# Tuning a minibinder against a 3'-5' exoribonuclease domain

The target is a 3'-5' exoribonuclease domain-containing protein from Betaproteobacteria: MSSIASTRYWFDTEFDERGPDIQLISIGIVAEDGRTYHAASADYDDSGANDWLRAHVLPPLATLERKSRARIRQEVLTFLDPAPSEIWAYFGEYDWIVLRQLIGHMLDWPAGWPLSHMNLEQLRLHLGGPALPPHCGTVHNALDDALWCREAWQHLTRRGTACS

The starting design was a helical minibinder of 91 residues: MTEAESRRLRFYLKLLLYYYKKEAGKEKYAAPEGSELPKQLETIIYILAQILQGVDKAPDSDLEAIYKEIEALRKRAQEAITAAEAEAARS

The predicted pose of the binder on its target:
């Protein structure tokens, strides 16, 4: 039996950033093997959502089952098997915080999982700022955004560039 | 304002800046073929990035003005997206 190879995941969150509180609205994850995960939070309070969220982020969620944060946490833990070696996001600084908060206390983070995310935009800029592929899904749908993130990663890494 | 309030406001401003840059970046790549939207959004993203680099260095007295500037850029981006969508729907 071969060793469990490290594998890559790409993810996106939509969140509401009213004041100092960051509230998860939805999460989308794509595994290197093609599996996908998509969930909307039942614990998100949309009563104060701004016009942007109401126009672009909330409507795609109407067809999704809303799940408690606890259920989403368990499903994400199950989904991230094989264990991630890299977890990628587009402009993922706060998406990473939201994911870490979803999993819970620092000791709940599985041993051996990455302690930092891989930032796709930083990779793009390091390579000289090449254009990314078109986003052909629904922008602000977290699963479609994660799928686009994987496609963009494949574009940046399959074309290979000299270190710039 | 207190030191704690200042730190919270700066965190909030940085969160808004990252979120709006991320969302505008995704919209840039979803723009209708041939539209001017990508260039418009590139300009907005550039300005947001410049503001982001300065948030921690700005004096407390500037933070409200910074917030207003961030929100003005968000509105400018929304207007550009809406205009591009309307133009695409007509063609």
């Amino acid at each position: 039996m071969s060793s469990i190879a490290s594998t890559r995941y790409w993810f996106d969150t939509e969140f509401d950033e009213r004041g100092p509180d960051i509230q998860l609205i939805s999460i989308g994850i794509v595994a290197e093997d093609g599996r996908t995960y998509h969930a909307a939070s039942a614990d998100y309070d949309d009563s104060g959502a701004n016009d942007w969220l109401r126009a672009h982020v909330l409507p795609p969620l109407a067809t999704l089952e809303r799940k408690s944060r606890a259920r989403i946490r368990q499903e994400v833990l199950t989904f991230l098997d094989p264990a991630p070696s890299e977890i990628w996001a587009y402009f993922g600084e706060y998406d990473w915080i939201v994911l870490r908060q979803l999993i819970g206390h620092m000791l709940d983070w599985p041993a051996g999982w990455p302690l930092s995310h891989m930032n796709l935009e930083q990779l793009r800029l390091h390579l000289g700022g090449p254009a990314l592929p078109p986003h052909c899904g629904t922008v602000h749908n977290a699963l479609d955004d994660a799928l686009w993130c994987r496609e963009a990663w494949q574009h940046l890494t399959r074309r290979g560039t000299a270190c710039s | 304002m207190t030191e704690a309030e200042s730190r919270r406001l700066r965190f909030y401003l940085k969160l808004l800046l990252y979120y709006y840059k991320k969302e505008a970046g995704k919209e840039k790549y979803a723009a209708p073929e041939g539209s001017e939207l990508p260039k418009q959004l590139e300009t907005i993203i550039y300005i947001l990035a410049q503001i982001l680099q300065g948030v921690d260095k700005a004096p407390d007295s500037d933070l409200e003005a910074i917030y207003k500037e961030i929100e003005a850029l968000r509105k400018r981006a929304q207007e550009a997206i809406t205009a591009a969508e309307a133009e695409a729907a007509r063609s």

The site centered on a cluster of acidic target residues: D12, E14, D95 and D145. Around them lay the target's aromatic F15, Y90, F91, Y94, W52 and W148, along with E17 and a loop bearing H135, V139 and H140. The binder laid helix 1 across this surface, while helix 3 touched target W52.

All structures and binding effects described here were computed, and none was measured in an experiment. Each variant was built on the template, meaning the best design up to that point.

## L16Y and K22T

With L16Y and K22T, both in helix 1, predicted binding was greatly reduced. The variant could not be placed on the target with confidence.

In the template, binder L16 rested against target E17. Binder K22 formed salt bridges with target D12 and D95, hydrogen-bonded to the backbone of T13 and leaned on F91. Threonine has neither the charge nor the reach for that role, making K22T the likelier cause, although the bulkier Y16 may have contributed.

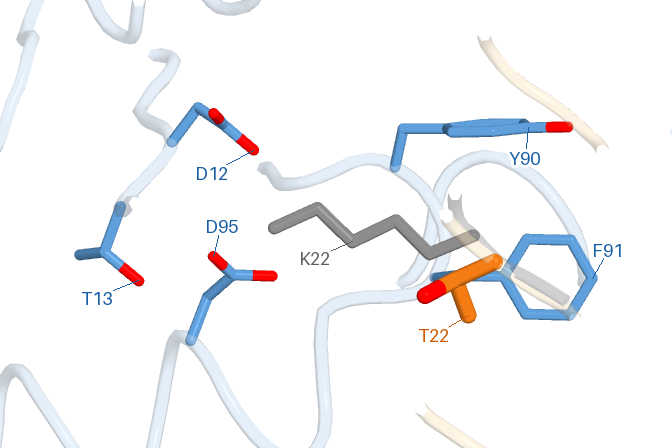
K22T near target D12, T13, F91 and D95, with the old side chain in gray, the new one in orange and target residues in blue. Each close-up shows one of several predicted models, with close polar atoms joined by dashes; the description keeps to bonds found in a majority of the models.

## Y12P, G25M and Y29T

Combining Y12P, G25M and Y29T made predicted binding much weaker, and no reliable binding mode emerged.

Each of these helix 1 mutations carried a risk. Binder Y12 had covered target E17, R18 and G19, and proline tends to disrupt helices. Binder G25 just grazed target Y90, where methionine might be crowded. Binder Y29 had nestled against target L132 and W148, a hydrophobic surface that threonine would struggle to cover.

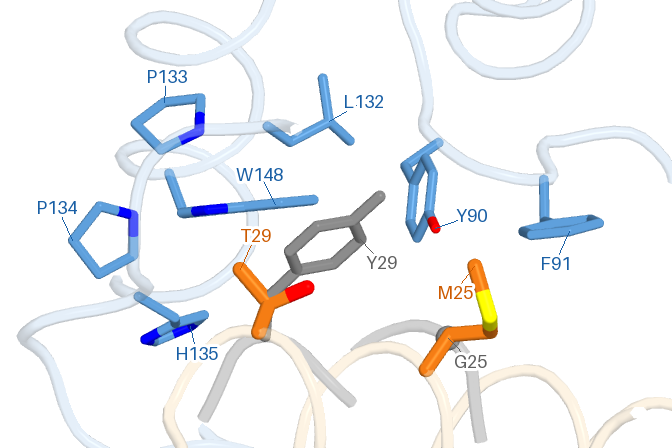
Y29T and G25M, shown with target Y90, F91, L132, H135 and W148.

## Y12L, K21W and K26R

Predicted affinity was lower for the variant carrying Y12L, K21W and K26R.

Binder L12 kept no stable hold on the patch around target E17, while W21 lay against target F91 as the lysine had. Binder R26 preserved the salt bridges to target D12, E14 and D145, and added contact with H135 and a hydrogen bond to H140. Binder K22, however, lost its hydrogen bond to the target T13 backbone. The larger side chains may have nudged helix 1, or the missing tyrosine may have outweighed the gains.

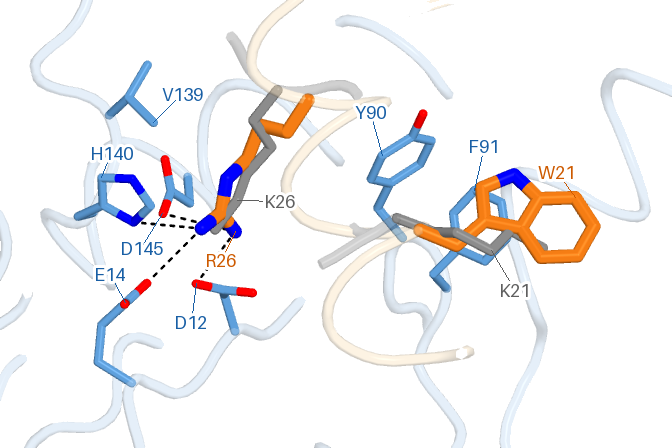
K26R and K21W beside target D12, E14, F91, H140 and D145.

## L15R and K22H

L15R together with K22H was predicted to be strongly deleterious, leaving the binder's position uncertain.

Binder L15 had sat among target E17, I22 and Y94, a partly hydrophobic spot that may suit arginine poorly. At binder position 22, histidine is shorter than lysine and mostly uncharged at neutral pH, so it is an unlikely partner for target D12 and D95. Either mutation could account for the result.

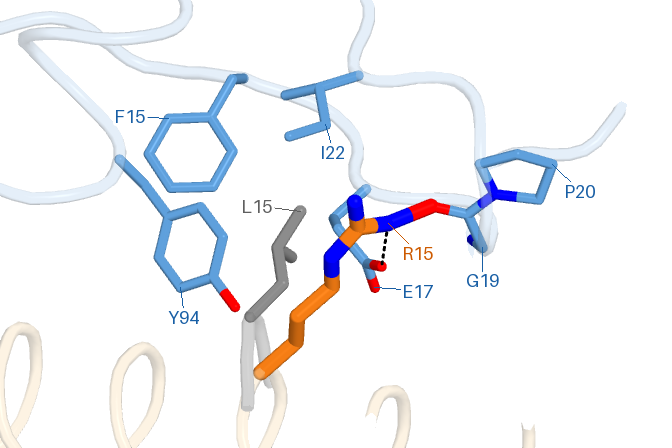
L15R among target F15, E17, I22 and Y94.

## F11R and K22R

The pairing of F11R and K22R reduced predicted binding.

Binder R22 reproduced the lysine's interactions, including the salt bridges to target D12 and D95 and the hydrogen bond to the T13 backbone. Binder R11 gave up the phenylalanine's contact with target Y94, and nearby Y12 and Y19 on the binder lost some packing too. The contacts therefore point toward F11R, though a cost from the larger arginine at position 22 cannot be excluded.

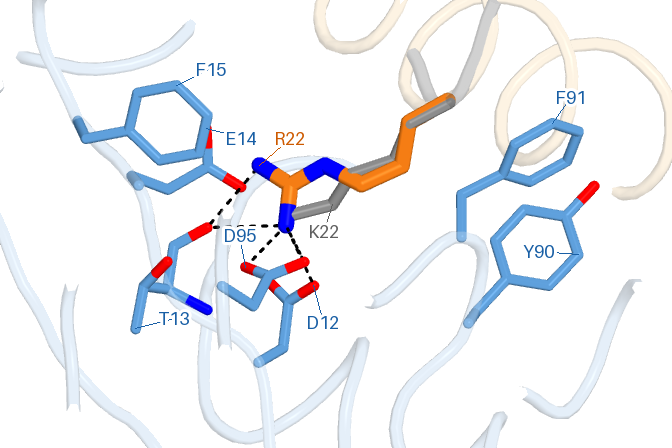
K22R with target D12, T13, F91 and D95.

## Y20H and I47M

Predicted binding was essentially unchanged by Y20H and I47M.

Binder Y20, in helix 1, had only brushed target E17 and N50, and histidine made no lasting contact. Position 47, in helix 2, stayed off the interface. Elsewhere, binder Y19 picked up target W52 as helix 3 let go of it. Both mutated positions were peripheral, which probably explains the tolerance.

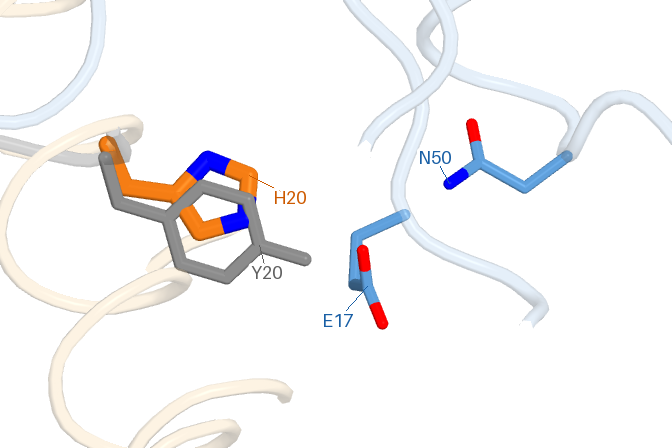
Y20H next to target E17 and N50.

## K26G and Y29F

For K26G with Y29F, predicted affinity was far lower, and the binder settled into no dependable position.

Binder K26, in helix 1, had formed salt bridges with target D12, E14 and D145 and rested against Y90. Glycine removes that whole side chain and also tends to loosen helices. At binder position 29, phenylalanine keeps the ring that had faced target L132 and W148, losing only a hydroxyl. K26G is therefore the more probable cause, though neither mutation was tried alone.

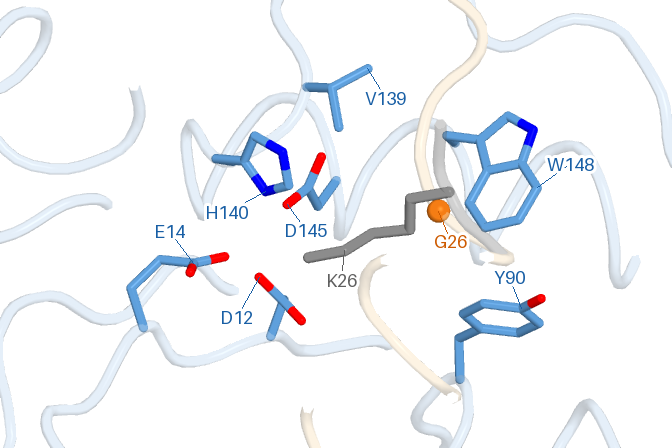
K26G, with the variant overlaid on the template's pose, near target D12, E14, Y90 and D145.

## E23D and I47E

Introducing E23D and I47E improved predicted binding, and this variant became the template.

Binder E23, in helix 1, had hydrogen-bonded to target H140 but sat close to the negative charge of target E14. Aspartate, one carbon shorter, kept the hydrogen bond, avoided that close approach and touched target W52. Binder Y19 and Y20 also reached W52. Relief of charge repulsion is a plausible explanation, although E47, which made no regular target contact, could have helped indirectly.

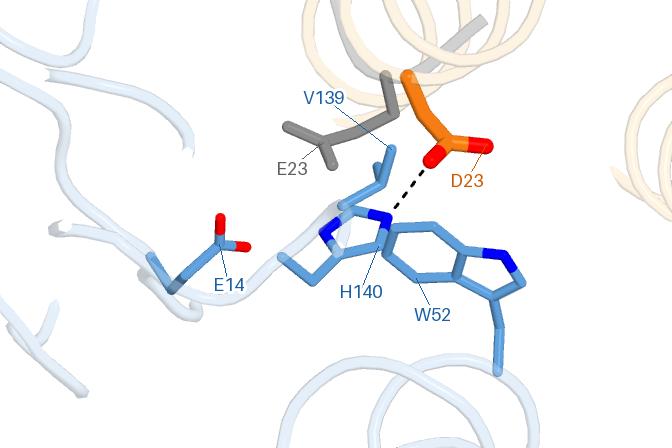
E23D among target E14, W52, V139 and H140.

## P38R and I81V

Predicted binding was stronger with P38R and I81V, so both were carried forward.

In helix 3, binder I81 had by now lost steady contact with target W52, and the smaller valine settled against that ring. Position 38 remained off the interface, but replacing a proline may have altered helix 2. The whole binder shifted: its Y18 gained target F91, its Y19 gained Y94, and its F11 slipped off E17, I22 and Y94. The benefit may lie in this overall repositioning.

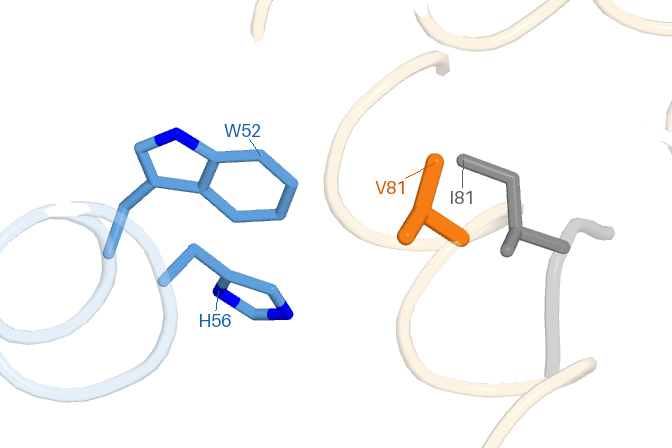
I81V near target W52 and H56.

## K21M and I51V

K21M and I51V gave a higher predicted affinity and joined the template.

Binder position 21 lay against target F91 before and after. Methionine offers a flexible, uncharged chain, which may suit this aromatic face better than one ending in a charged amine. Binder L15 also gained contact with target I97. V51, in helix 2, did not engage the target, so K21M has the more direct explanation, though it was not tried alone.

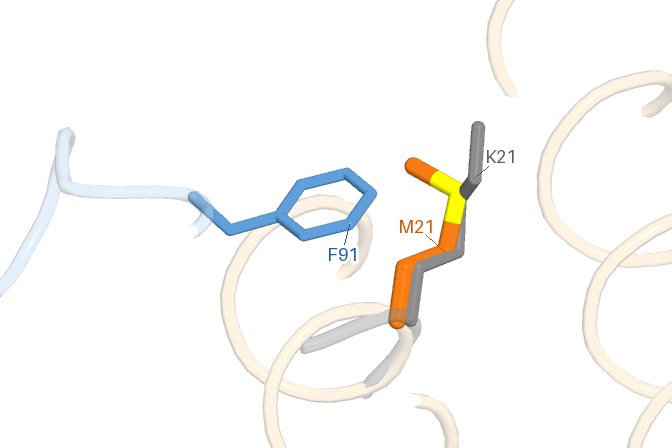
K21M against target F91.

## E36P and R74K

E36P plus R74K was predicted to be neutral.

Binder position 36, in helix 2, had no persistent target contact with either side chain. Binder R74, in helix 3, had merely skimmed target W52, and lysine did not maintain that touch. Little was at stake at the interface, and the template stayed as it was.

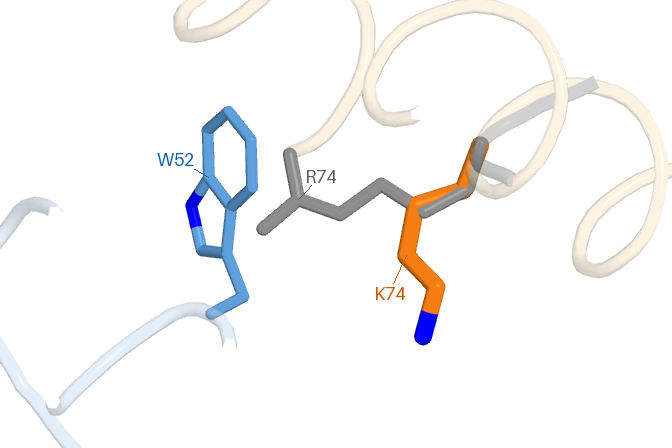
R74K near target W52.

## Y12H, E71M and T82I

Predicted binding improved with Y12H, E71M and T82I, making this variant the new template.

Binder Y12 was by this point hydrogen-bonded to target E17 and touching G19, and histidine retained both interactions with a smaller ring. In helix 3, binder T82 had scarcely reached target W52 and H56, whereas the more hydrophobic isoleucine packed against W52. M71 stayed off the interface. Binder K22 also regained its hydrogen bond to the target T13 backbone. Better coverage of the tryptophan may have helped, but the mutations' effects cannot be separated.

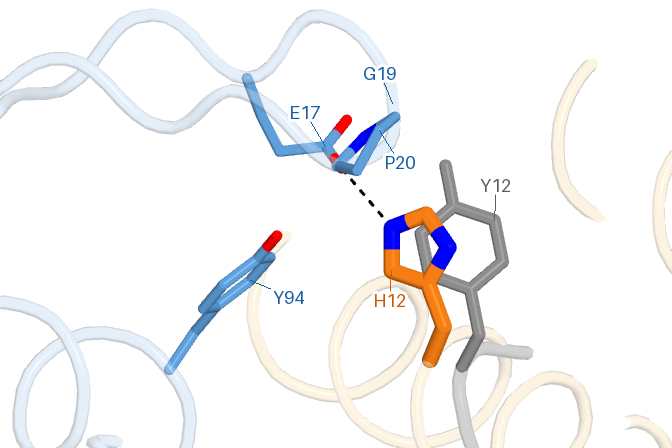
Y12H with target E17, G19, P20 and Y94.

## M21E and Y29L

M21E with Y29L led to far weaker predicted binding.

Binder E21 still touched target F91, but it brought a negative charge close to target E121. Binder L29 kept the contacts with target L132 and W148 and the backbone hydrogen bond to H135, though leucine offers less surface than tyrosine. Further along the helix, binder L15 lost target E93 and I97. Charge repulsion is a reasonable suspect, possibly compounded by a looser fit at position 29.

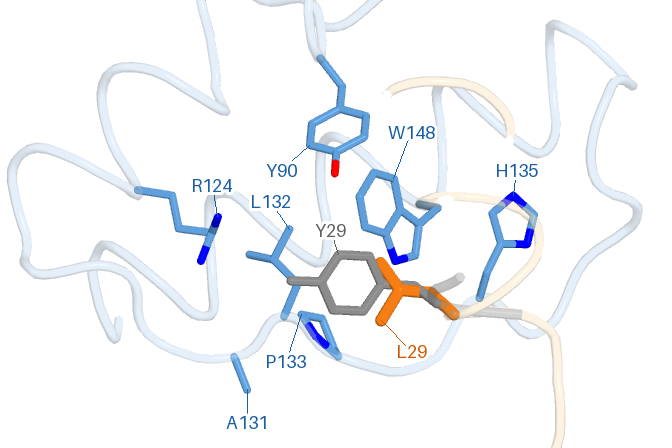
Y29L beside target L132, H135 and W148.

## A30E and Q78Y

Predicted affinity was much lower after A30E and Q78Y.

Binder A30, in helix 1, had been at the fringe of target H135 and V139, and glutamate pressed against the hydrophobic V139. In helix 3, Y78 contacted target W52 as glutamine had. Binder L15 traded target E93 and I97 for E17 and I22, and binder H12 lost its hydrogen bond to target E17. The larger side chains may have displaced helix 1, but the contacts do not fully explain so large a drop.

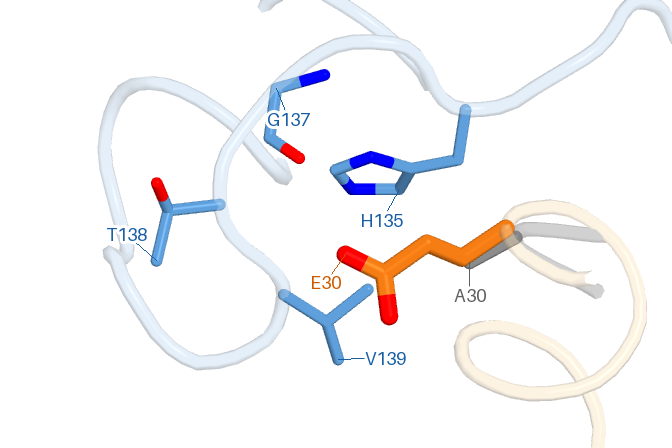
A30E alongside target H135, G137, T138 and V139.

## Y19A and A30G

Y19A and A30G left predicted binding about the same, and neither was kept.

Despite losing the ring, binder A19 still touched target F15 and Y94, and G30 remained as marginal as the alanine. Binder H12 moved its hydrogen bond from target E17 to Y94, while binder L16 and Y20 took up contacts with E17. These adjustments may have compensated for the smaller side chain.

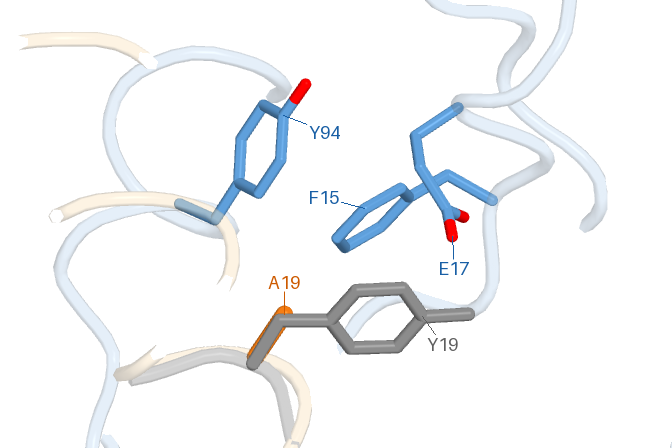
Y19A with target F15, E17 and Y94.

## The final design

The best design overall was the template established by Y12H, E71M and T82I: MTEAESRRLRFHLKLLLYYYMKDAGKEKYAAPEGSELRKQLETIIYELAQVLQGVDKAPDSDLEAIYKEIMALRKRAQEAVIAAEAEAARS

It also carried K21M, E23D, P38R, I47E, I51V and I81V. Its modelled interface was confident, and its predicted binding was far stronger than that of the starting design.

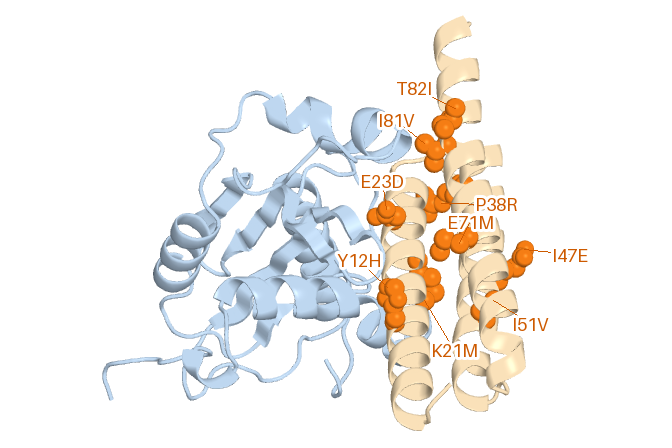
The final complex, with the target in pale blue, the binder in pale orange and side chains that differ from the start as orange spheres.

## What this target wants

The predictions favor long, positively charged side chains at binder positions 22 and 26, with K22 reaching target D12 and D95, and K26 reaching D12, E14 and D145. Arginine preserved these salt bridges, but only in variants with weaker predicted binding. Beside target H140, the short D23 was favored, with binder E27 supplying a hydrogen bond.

Around this charged center, the predictions favor hydrophobic packing. Binder F11, L15 and Y18 covered the region of target F91, Y94 and I97, while binder M21 lay on F91 and Y29 on L132 and W148. In helix 3, V81 and I82 joined Q78 against target W52. At binder position 12, a ring able to hydrogen-bond fitted beside target E17, while position 19 tolerated alanine.

Because mutations came in groups, the warnings are inferences. The predictions argue against short or uncharged residues at binder positions 22 and 26, glutamate at 21 or 30, arginine at 11 or 15, proline at 12, added bulk at 78 and replacing Y29. Above all, they favor pairing positive charge with the target's acidic cluster and keeping the binder's own acids at a distance from it.